Swapping side chains in an antibody Fv against a ferredoxin

The target is the thioredoxin-like [2Fe-2S] ferredoxin from Eubacterium.

Target sequence: MDHLQIEVCVCSACILKGAMDIIDSIESLGEVQDITGLQCSIEIKPVSCLGLPGHGKNSPIVRIGDNIIECATMETVMAHIMALA

Starting Fv, with VH and VL each numbered sequentially: VH: DVQLQESGPSLVKPSQTLSLTCSVTGDSISNGKWSWIRKFPGNRLEYMGFVRNEEDIYYNPSLKSRISITRDTSKNQYYLDLNSVTTEDTATYYCANGRLAYWGQGTLVTVSA VL: DIVLTQSPATLSVTPGNSVSLSCRASQSIDVQLHWYQQKSHESPRLLIKYAPLSISGIPSRFSGSGSGTDFTLSINSVETEDFGMYFCQQTEELPWTFGGGTKLEIK

The two are predicted to dock like this:
Amino acid sequence: MDHLQIEVCVCSACILKGAMDIIDSIESLGEVQDITGLQCSIEIKPVSCLGLPGHGKNSPIVRIGDNIIECATMETVMAHIMALA
Amino acid sequence: DVQLQESGPSLVKPSQTLSLTCSVTGDSISNGKWSWIRKFPGNRLEYMGFVRNEEDIYYNPSLKSRISITRDTSKNQYYLDLNSVTTEDTATYYCANGRLAYWGQGTLVTVSA
Amino acid sequence: DIVLTQSPATLSVTPGNSVSLSCRASQSIDVQLHWYQQKSHESPRLLIKYAPLSISGIPSRFSGSGSGTDFTLSINSVETEDFGMYFCQQTEELPWTFGGGTKLEIK
Repeated sequence: MDHLQIEVCVCSACILKGAMDIIDSIESLGEVQDITGLQCSIEIKPVSCLGLPGHGKNSPIVRIGDNIIECATMETVMAHIMALA
Repeated sequence: DVQLQESGPSLVKPSQTLSLTCSVTGDSISNGKWSWIRKFPGNRLEYMGFVRNEEDIYYNPSLKSRISITRDTSKNQYYLDLNSVTTEDTATYYCANGRLAYWGQGTLVTVSA
Repeated sequence: DIVLTQSPATLSVTPGNSVSLSCRASQSIDVQLHWYQQKSHESPRLLIKYAPLSISGIPSRFSGSGSGTDFTLSINSVETEDFGMYFCQQTEELPWTFGGGTKLEIK
């Protein structure tokens, strides 16, 4: 695997529940990935909709590869990134 | 705080190579992508390309094989070389980080005989 | 290449009034649309990223909206320091492209 795309929903509910902080953190990680020794490149892609039910209750929603993370935090997103890299 | 500053000649003759340096402070250029953008008279902006490392470089096809972007991590600098310039290459040249969130002050390069 | 068309080319406004600037993409770019301000003799300043997302340190009177092909930058209660050029820029596909700009000037 040479590329990992991380999709973060930017709907109103996800923004209110912290999607912005997750996006900023992943952008910062991408800037240091050459030092961290990650085996693949990281690409953040904010998206208008992930096509999933439960926005609000399950926000923020993040997709990493085939994995969906609901009620995402930077900690849970980072754990998934490190498991796949 | 990340800061970028362009340097190089302000006047280049047609057919010569335009060479610019971007000096970066507040971050290591070993990390991430580092871009060049230019702004023509008349306010048209053009993304020229980026360098991340020797195996991850992008050049705008509009510049074909005339462009080269390289880096020197020991100096924390990266470079633009644009070959075979014409008067149509007269522009203000900016360096910027990969997300285009931090820009240099810009340097006007005039191509004139 | 994705063409971004900004309108109007020039917008004259009295300070204190609100304005909206338009950016239209030649194909869908979802929310991969960013807004920049450039004042005379300065470098571009990132105002809004990914269509609606705010940037730390940018006044809250700046807001963005839209997705797909139609995008708007709104400036609520324009201040005299807001006059200058505004550009949209897309990151959906390389080469990244910029709109032709809207000049915001005092009426």

All structures and outcomes here are computed predictions, with no experimental measurement behind them.

Is the VL Y50L variant expected to outperform the starting design at binding?

Prediction: No, it underperforms by a wide margin. VL Tyr50, in CDR-L2, hydrogen-bonds to target Glu27 and packs against target Pro46. Leucine has neither the hydroxyl nor the flat ring, which may explain the loss, but the variant cannot be placed reliably on the target, so its contacts are unknown. Tyrosine stays.

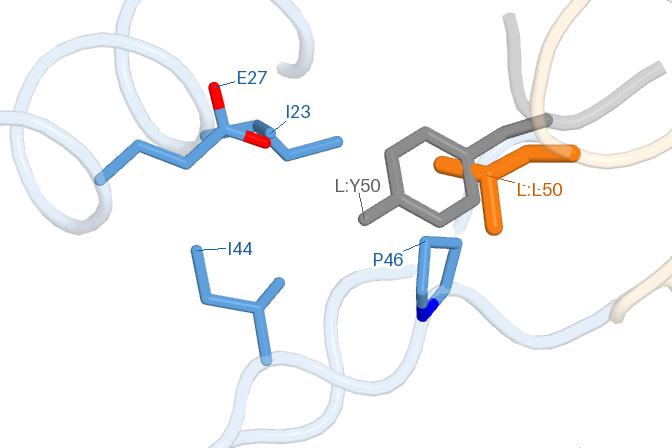
VL Y50L is shown near target Glu27 and Pro46, with the old side chain gray, the new one orange and target residues blue. Dashes in these pictures mark polar contacts in a single prediction; a bond that most other predictions lack is treated as absent in the text.

Does VL V31Y weaken or strengthen predicted binding to the target?

Prediction: It weakens it greatly. VL Val31, in CDR-L1, nestles against target Val10, Pro46, Val47 and Ser48. With tyrosine, no trustworthy arrangement of the complex emerges. A large ring probably cannot fit where the small branched side chain sits, and the swap is dropped.

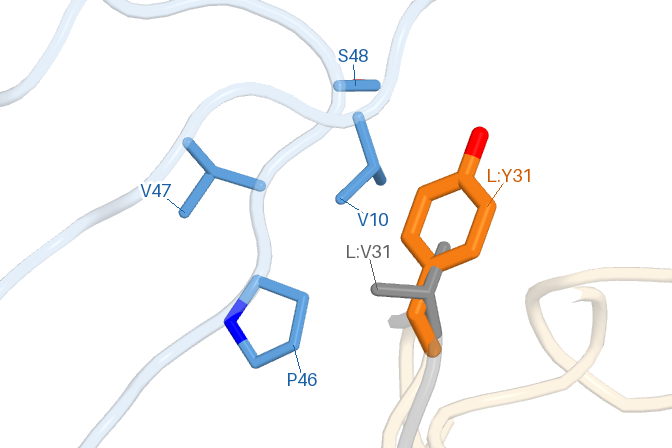
VL V31Y is shown with target Val10, Pro46, Val47 and Ser48.

Which tag fits the VH R99P variant: better, worse or tie?

Prediction: Worse. VH Arg99, in CDR-H3, lies against target Glu27 and forms salt bridges with Glu27 and Glu31 on an acidic target helix. Proline makes no lasting contact. Elsewhere, VL Leu53 gains packing on target Pro46, while VL Lys49 loses its contacts with target Met20 and Asp24. Lost charge pairing is the likely cost, and arginine stays.

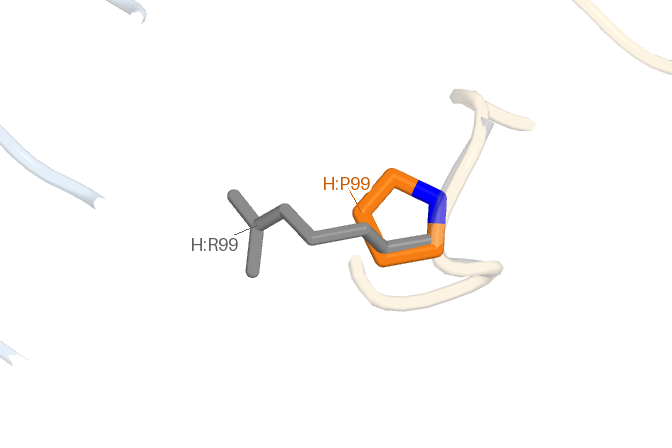
VH R99P is shown with the old binder laid onto the new pose.

What is the verdict on VL K49Y: a help, a hindrance or neither for modelled binding?

Prediction: A severe hindrance. Although it is a framework residue, VL Lys49 packs against target Met20 and forms salt bridges with target Asp24 and Glu27. The tyrosine variant gives no dependable structure to inspect. A bulky neutral ring presumably suits this acidic patch far less than a flexible cation, so lysine is retained.

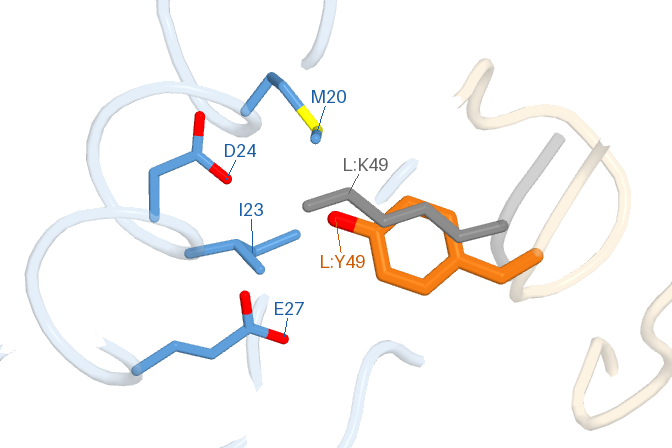
VL K49Y is shown with target Met20, Ile23, Asp24 and Glu27.

Is the VL Y50F variant expected to hold onto the target as well as the starting design?

Prediction: No, it holds on less well. Phenylalanine preserves the packing on target Pro46 but lacks the hydroxyl that bonds to target Glu27. VH Arg99 also loses its salt bridge to target Glu31, and VL Lys49 its contact with target Met20. Set beside the larger loss with leucine, this suggests that ring and hydroxyl each contribute. The swap is dropped.

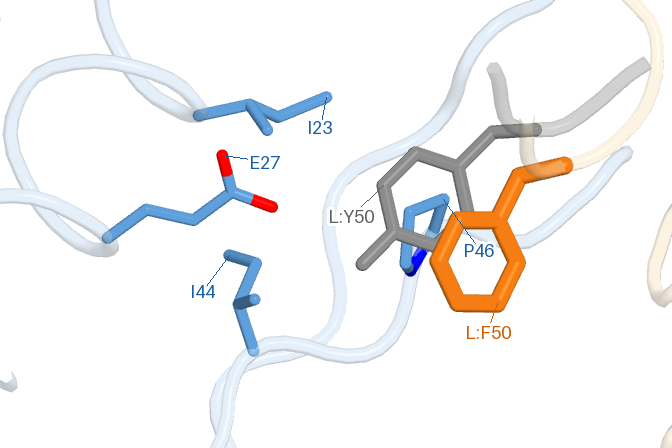
VL Y50F is shown with target Ile23, Glu27, Ile44 and Pro46.

Does the VH E54D variant outperform the starting design in predicted binding?

Prediction: No, they perform alike. Neither glutamate nor the shorter aspartate keeps up a target contact from this CDR-H2 position, which may be why the length matters little. VL Pro52 picks up packing on target Ile15 without any overall gain, and the starting design remains the best design so far.

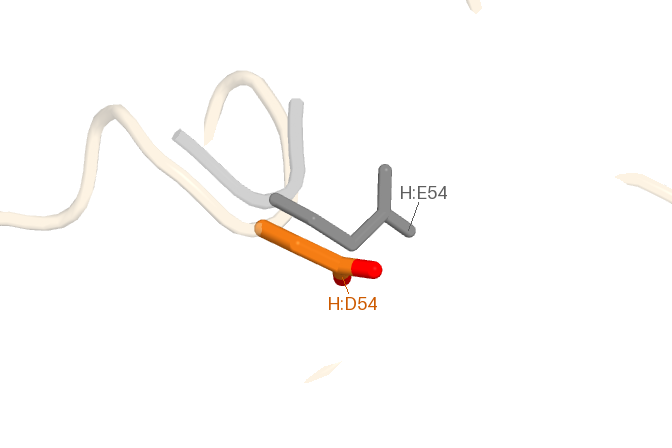
VH E54D is shown with no target residue close enough to draw.

Does VH D27Q weaken or strengthen computed binding?

Prediction: It strengthens it. VH Asp27, in CDR-H1, only grazes target Glu31, whereas glutamine packs against it. VH Asn31 also gains a hydrogen bond to the backbone of target Asp34, though VL Lys49 loses its packing on target Met20. The likely benefit is added reach together with the removal of a negative charge beside an acidic helix. This variant becomes the best design so far, and VH Gln27 is carried forward.

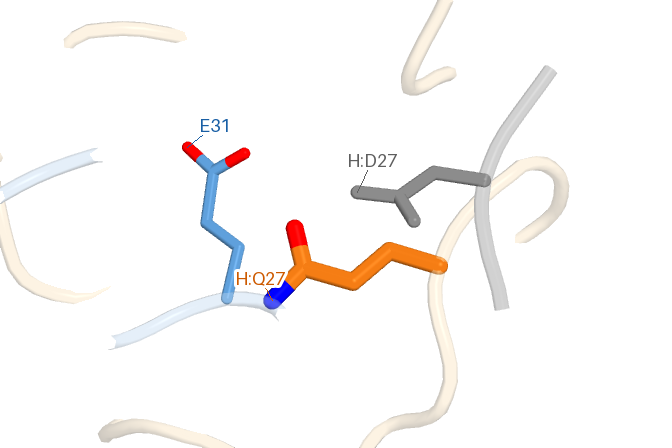
VH D27Q is shown beside target Glu31.

Against the best design so far, is the VH R99H variant better, worse or a tie?

Prediction: Worse. Histidine still rests against target Glu27, but the salt bridges to target Glu27 and Glu31 disappear, as might be expected of a shorter, mostly neutral side chain. A new salt bridge between VH Arg52 and target Glu43 apparently does not compensate, and the swap is set aside.

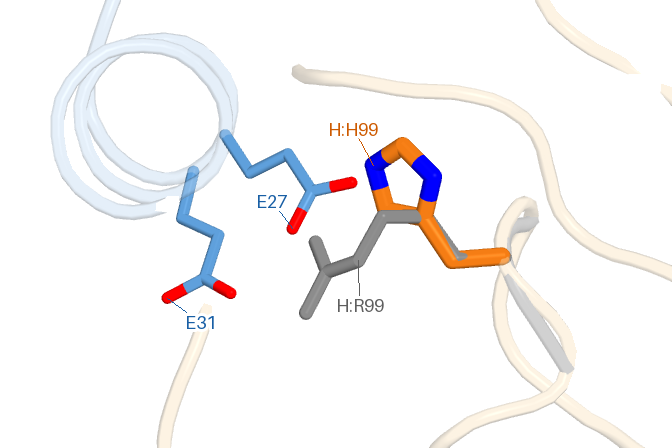
VH R99H is shown with target Glu27 and Glu31.

Is VH R99K a help, a hindrance or neither for predicted binding?

Prediction: A hindrance. Lysine keeps the positive charge and the packing on target Glu27, yet forms no salt bridge with that residue or with target Glu31. Charge alone therefore seems insufficient. Arginine's longer reach and broad guanidinium group probably let it span these neighboring carboxylates, and it stays in place.

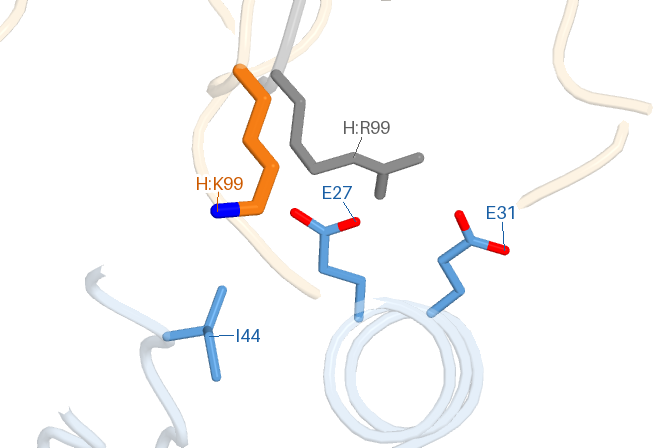
VH R99K is shown with target Glu27, Glu31 and Ile44.

Does the modelled VH R52W variant still hold onto the target as well as before?

Prediction: Yes, just as well. VH Arg52, in CDR-H2, pairs with target Asp34 in the starting design, but in the best design so far it merely brushes target Ser41. Tryptophan packs against target His3 and Ser41. The contacts do not explain why this added packing brings no gain, and the swap is not adopted.

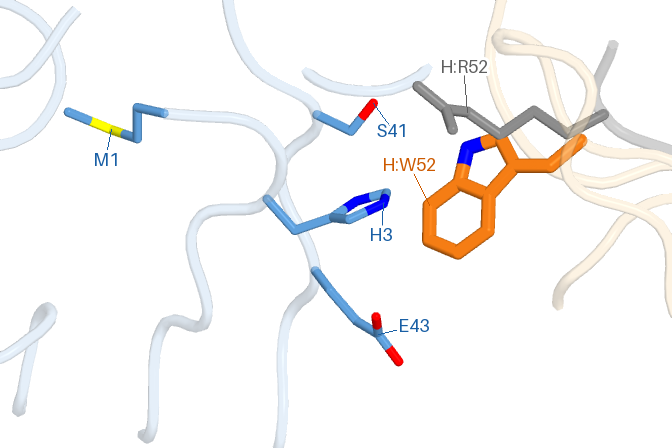
VH R52W is shown with target Met1, His3, Ser41 and Glu43.

Is the VH R99G variant expected to outperform the best design so far at binding?

Prediction: No, it underperforms. Glycine removes the side chain altogether, taking away the packing on target Glu27 and the salt bridges to target Glu27 and Glu31. It might also loosen CDR-H3, but the missing interactions are the simpler explanation. Arginine is kept.

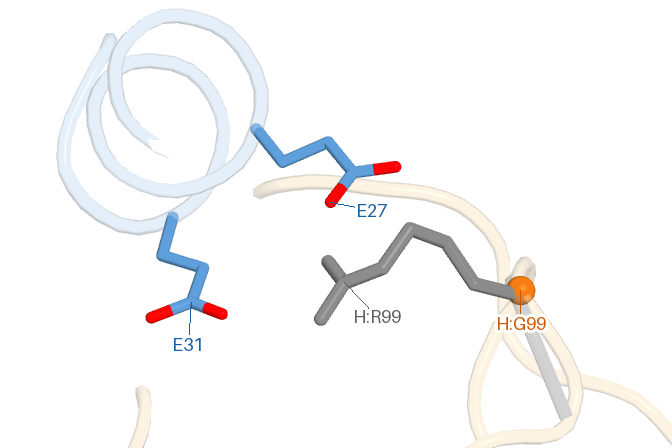
VH R99G is shown with target Glu27 and Glu31.

Does VH Q27W weaken or strengthen predicted binding?

Prediction: It weakens it. Tryptophan keeps glutamine's packing on target Glu31 and extends it to target Val32, so the contacts alone do not account for the loss. One possibility is that a large, mostly nonpolar ring is a poorer neighbor for a carboxylate than a flexible amide is. Glutamine stays.

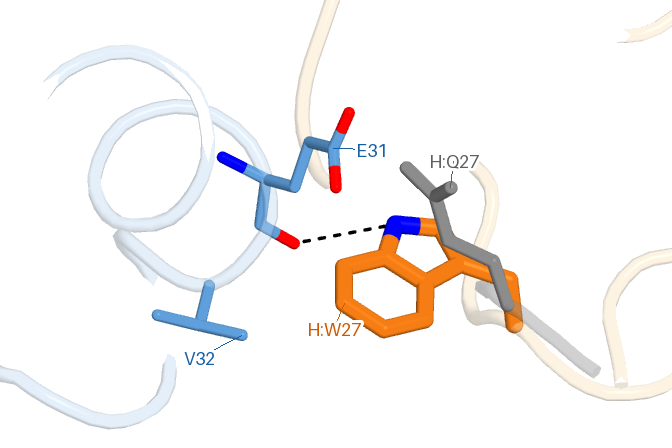
VH Q27W is shown with target Glu31 and Val32.

How should the VH Q27H variant be tagged: better, worse or tie?

Prediction: Worse. Histidine hardly reaches target Glu31, where glutamine packs against it. Nearby, VH Asn31 loses its hydrogen bonds to the backbone of target Glu31 and to target Asp34. The stiffer ring may disturb how CDR-H1 lies along the helix, and the swap is discarded.

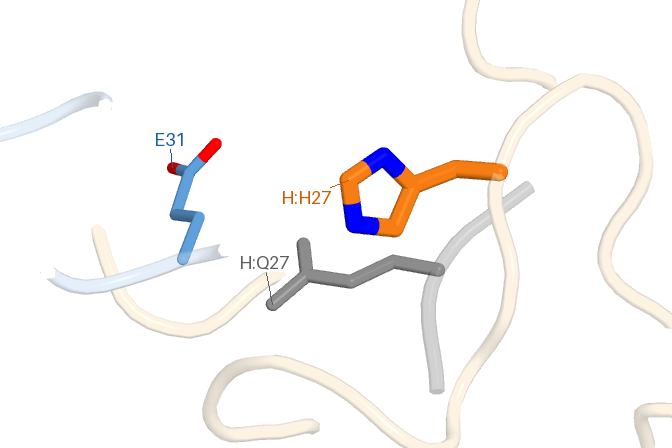
VH Q27H is shown beside target Glu31.

What is the verdict on VH R99S for computed binding: a help, a hindrance or neither?

Prediction: A hindrance. Serine is polar but short and uncharged, and it makes no stable contact in place of arginine's interactions with target Glu27 and Glu31. VH Asn31 also stops packing on target Val32. As with proline, histidine, lysine and glycine, the absent salt bridges are the probable cause, so arginine remains.

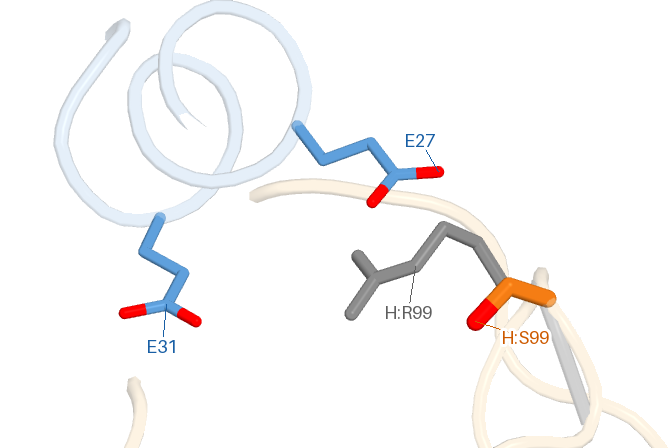
VH R99S is shown with target Glu27 and Glu31.

Is the VH Q27E variant predicted to hold onto the target as well as the best design so far?

Prediction: No, it holds on less well. Glutamate has nearly the same shape as glutamine and still packs against target Glu31, but it brings a negative charge close to that residue's own. This close comparison points to repulsion and suggests that length alone does not explain glutamine's advantage over aspartate. The amide is retained.

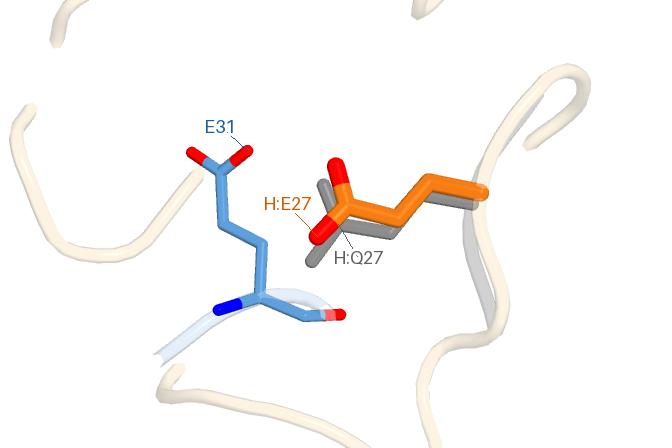
VH Q27E is shown beside target Glu31.

Does the VH G32E variant outperform the best design so far in modelled binding?

Prediction: No, it underperforms. VH Gly32, in CDR-H1, just skims target Gly30. Glutamate packs against that residue, and VL Lys49 regains target Met20, but VH Asn31 loses its hydrogen bond to the backbone of target Glu31 and its packing on target Glu31 and Val32. The added bulk or charge may nudge the loop off the acidic helix. Glycine stays.

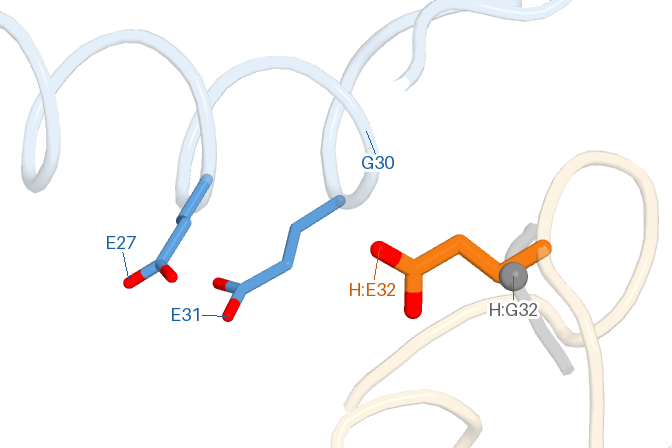
VH G32E is shown with target Glu27, Gly30 and Glu31.

Does VL W96Y weaken or strengthen predicted binding?

Prediction: Neither; it is steady. This CDR-L3 position has no persistent target contact with either aromatic side chain, so the swap probably changes little at the interface. VL Lys49 recovers its packing on target Met20 without a clear benefit, and the best design so far is unchanged.

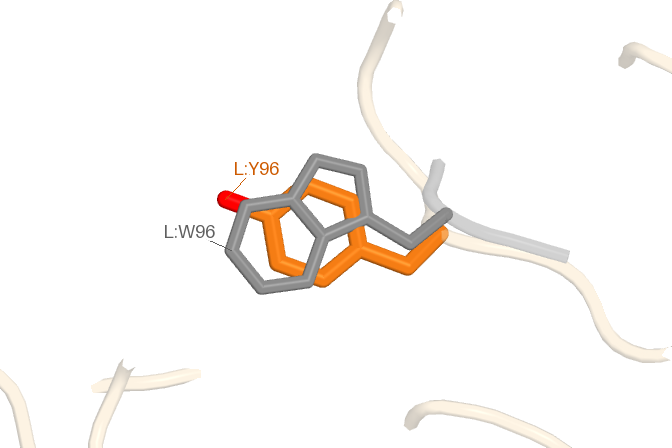
VL W96Y is shown with no target residue close enough to draw.

Which tag fits the VL P52L variant: better, worse or tie?

Prediction: Better. VL Pro52, in CDR-L2, makes only glancing contact with target Ile15, while leucine packs against it. VL Val31 gives up its contact with target Val10, but the trade is favorable. The longer aliphatic side chain probably covers more of the hydrophobic patch beside VL Leu53. The swap is kept.

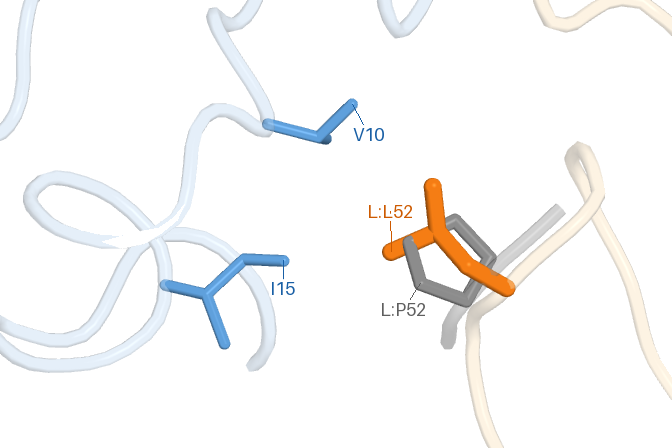
VL P52L is shown with target Val10 and Ile15.

The best design overall combines VH D27Q and VL P52L. It is predicted to bind far better than the starting design, with moderate confidence in the modelled interface.

Final sequence: VH: DVQLQESGPSLVKPSQTLSLTCSVTGQSISNGKWSWIRKFPGNRLEYMGFVRNEEDIYYNPSLKSRISITRDTSKNQYYLDLNSVTTEDTATYYCANGRLAYWGQGTLVTVSA VL: DIVLTQSPATLSVTPGNSVSLSCRASQSIDVQLHWYQQKSHESPRLLIKYALLSISGIPSRFSGSGSGTDFTLSINSVETEDFGMYFCQQTEELPWTFGGGTKLEIK

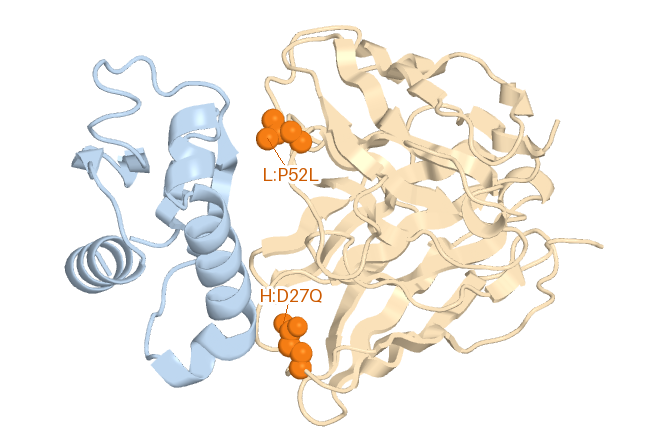
The whole final complex is shown with the target pale blue, the binder pale orange and the side chains changed by VH D27Q and VL P52L as orange spheres.

What does this target want from a binder?

The predictions favor long, positively charged side chains facing the target's acidic helix: VH Arg99 for target Glu27 and Glu31, and VL Lys49 for target Asp24 and Glu27. Further along, they favor neutral amides, with VH Gln27 against target Glu31 and VH Asn31 hydrogen-bonding to the backbone of target Glu31, Gln33 and Asp34.

On the neighboring nonpolar surface, they favor VL Leu52 against target Ile15, beside VL Leu53 on target Val10 and Met20, and a compact VL Val31 against target Val47 and Ser48. Tyrosine is preferred at VL position 50, over target Pro46, although its hydrogen bond to target Glu27 is absent from the final model. VL Asp30 and Gln32 add hydrogen bonds to the target backbone at Ser48 and Pro46, respectively, but like VH Asn31 and VL Leu53 they are untested by swaps.

The predictions argue against replacing VH Arg99, even with lysine, against acidic or aromatic side chains at VH position 27, and against glutamate at VH position 32. The swaps they penalize most are tyrosine at VL position 31 or 49 and leucine in place of the ring at VL position 50.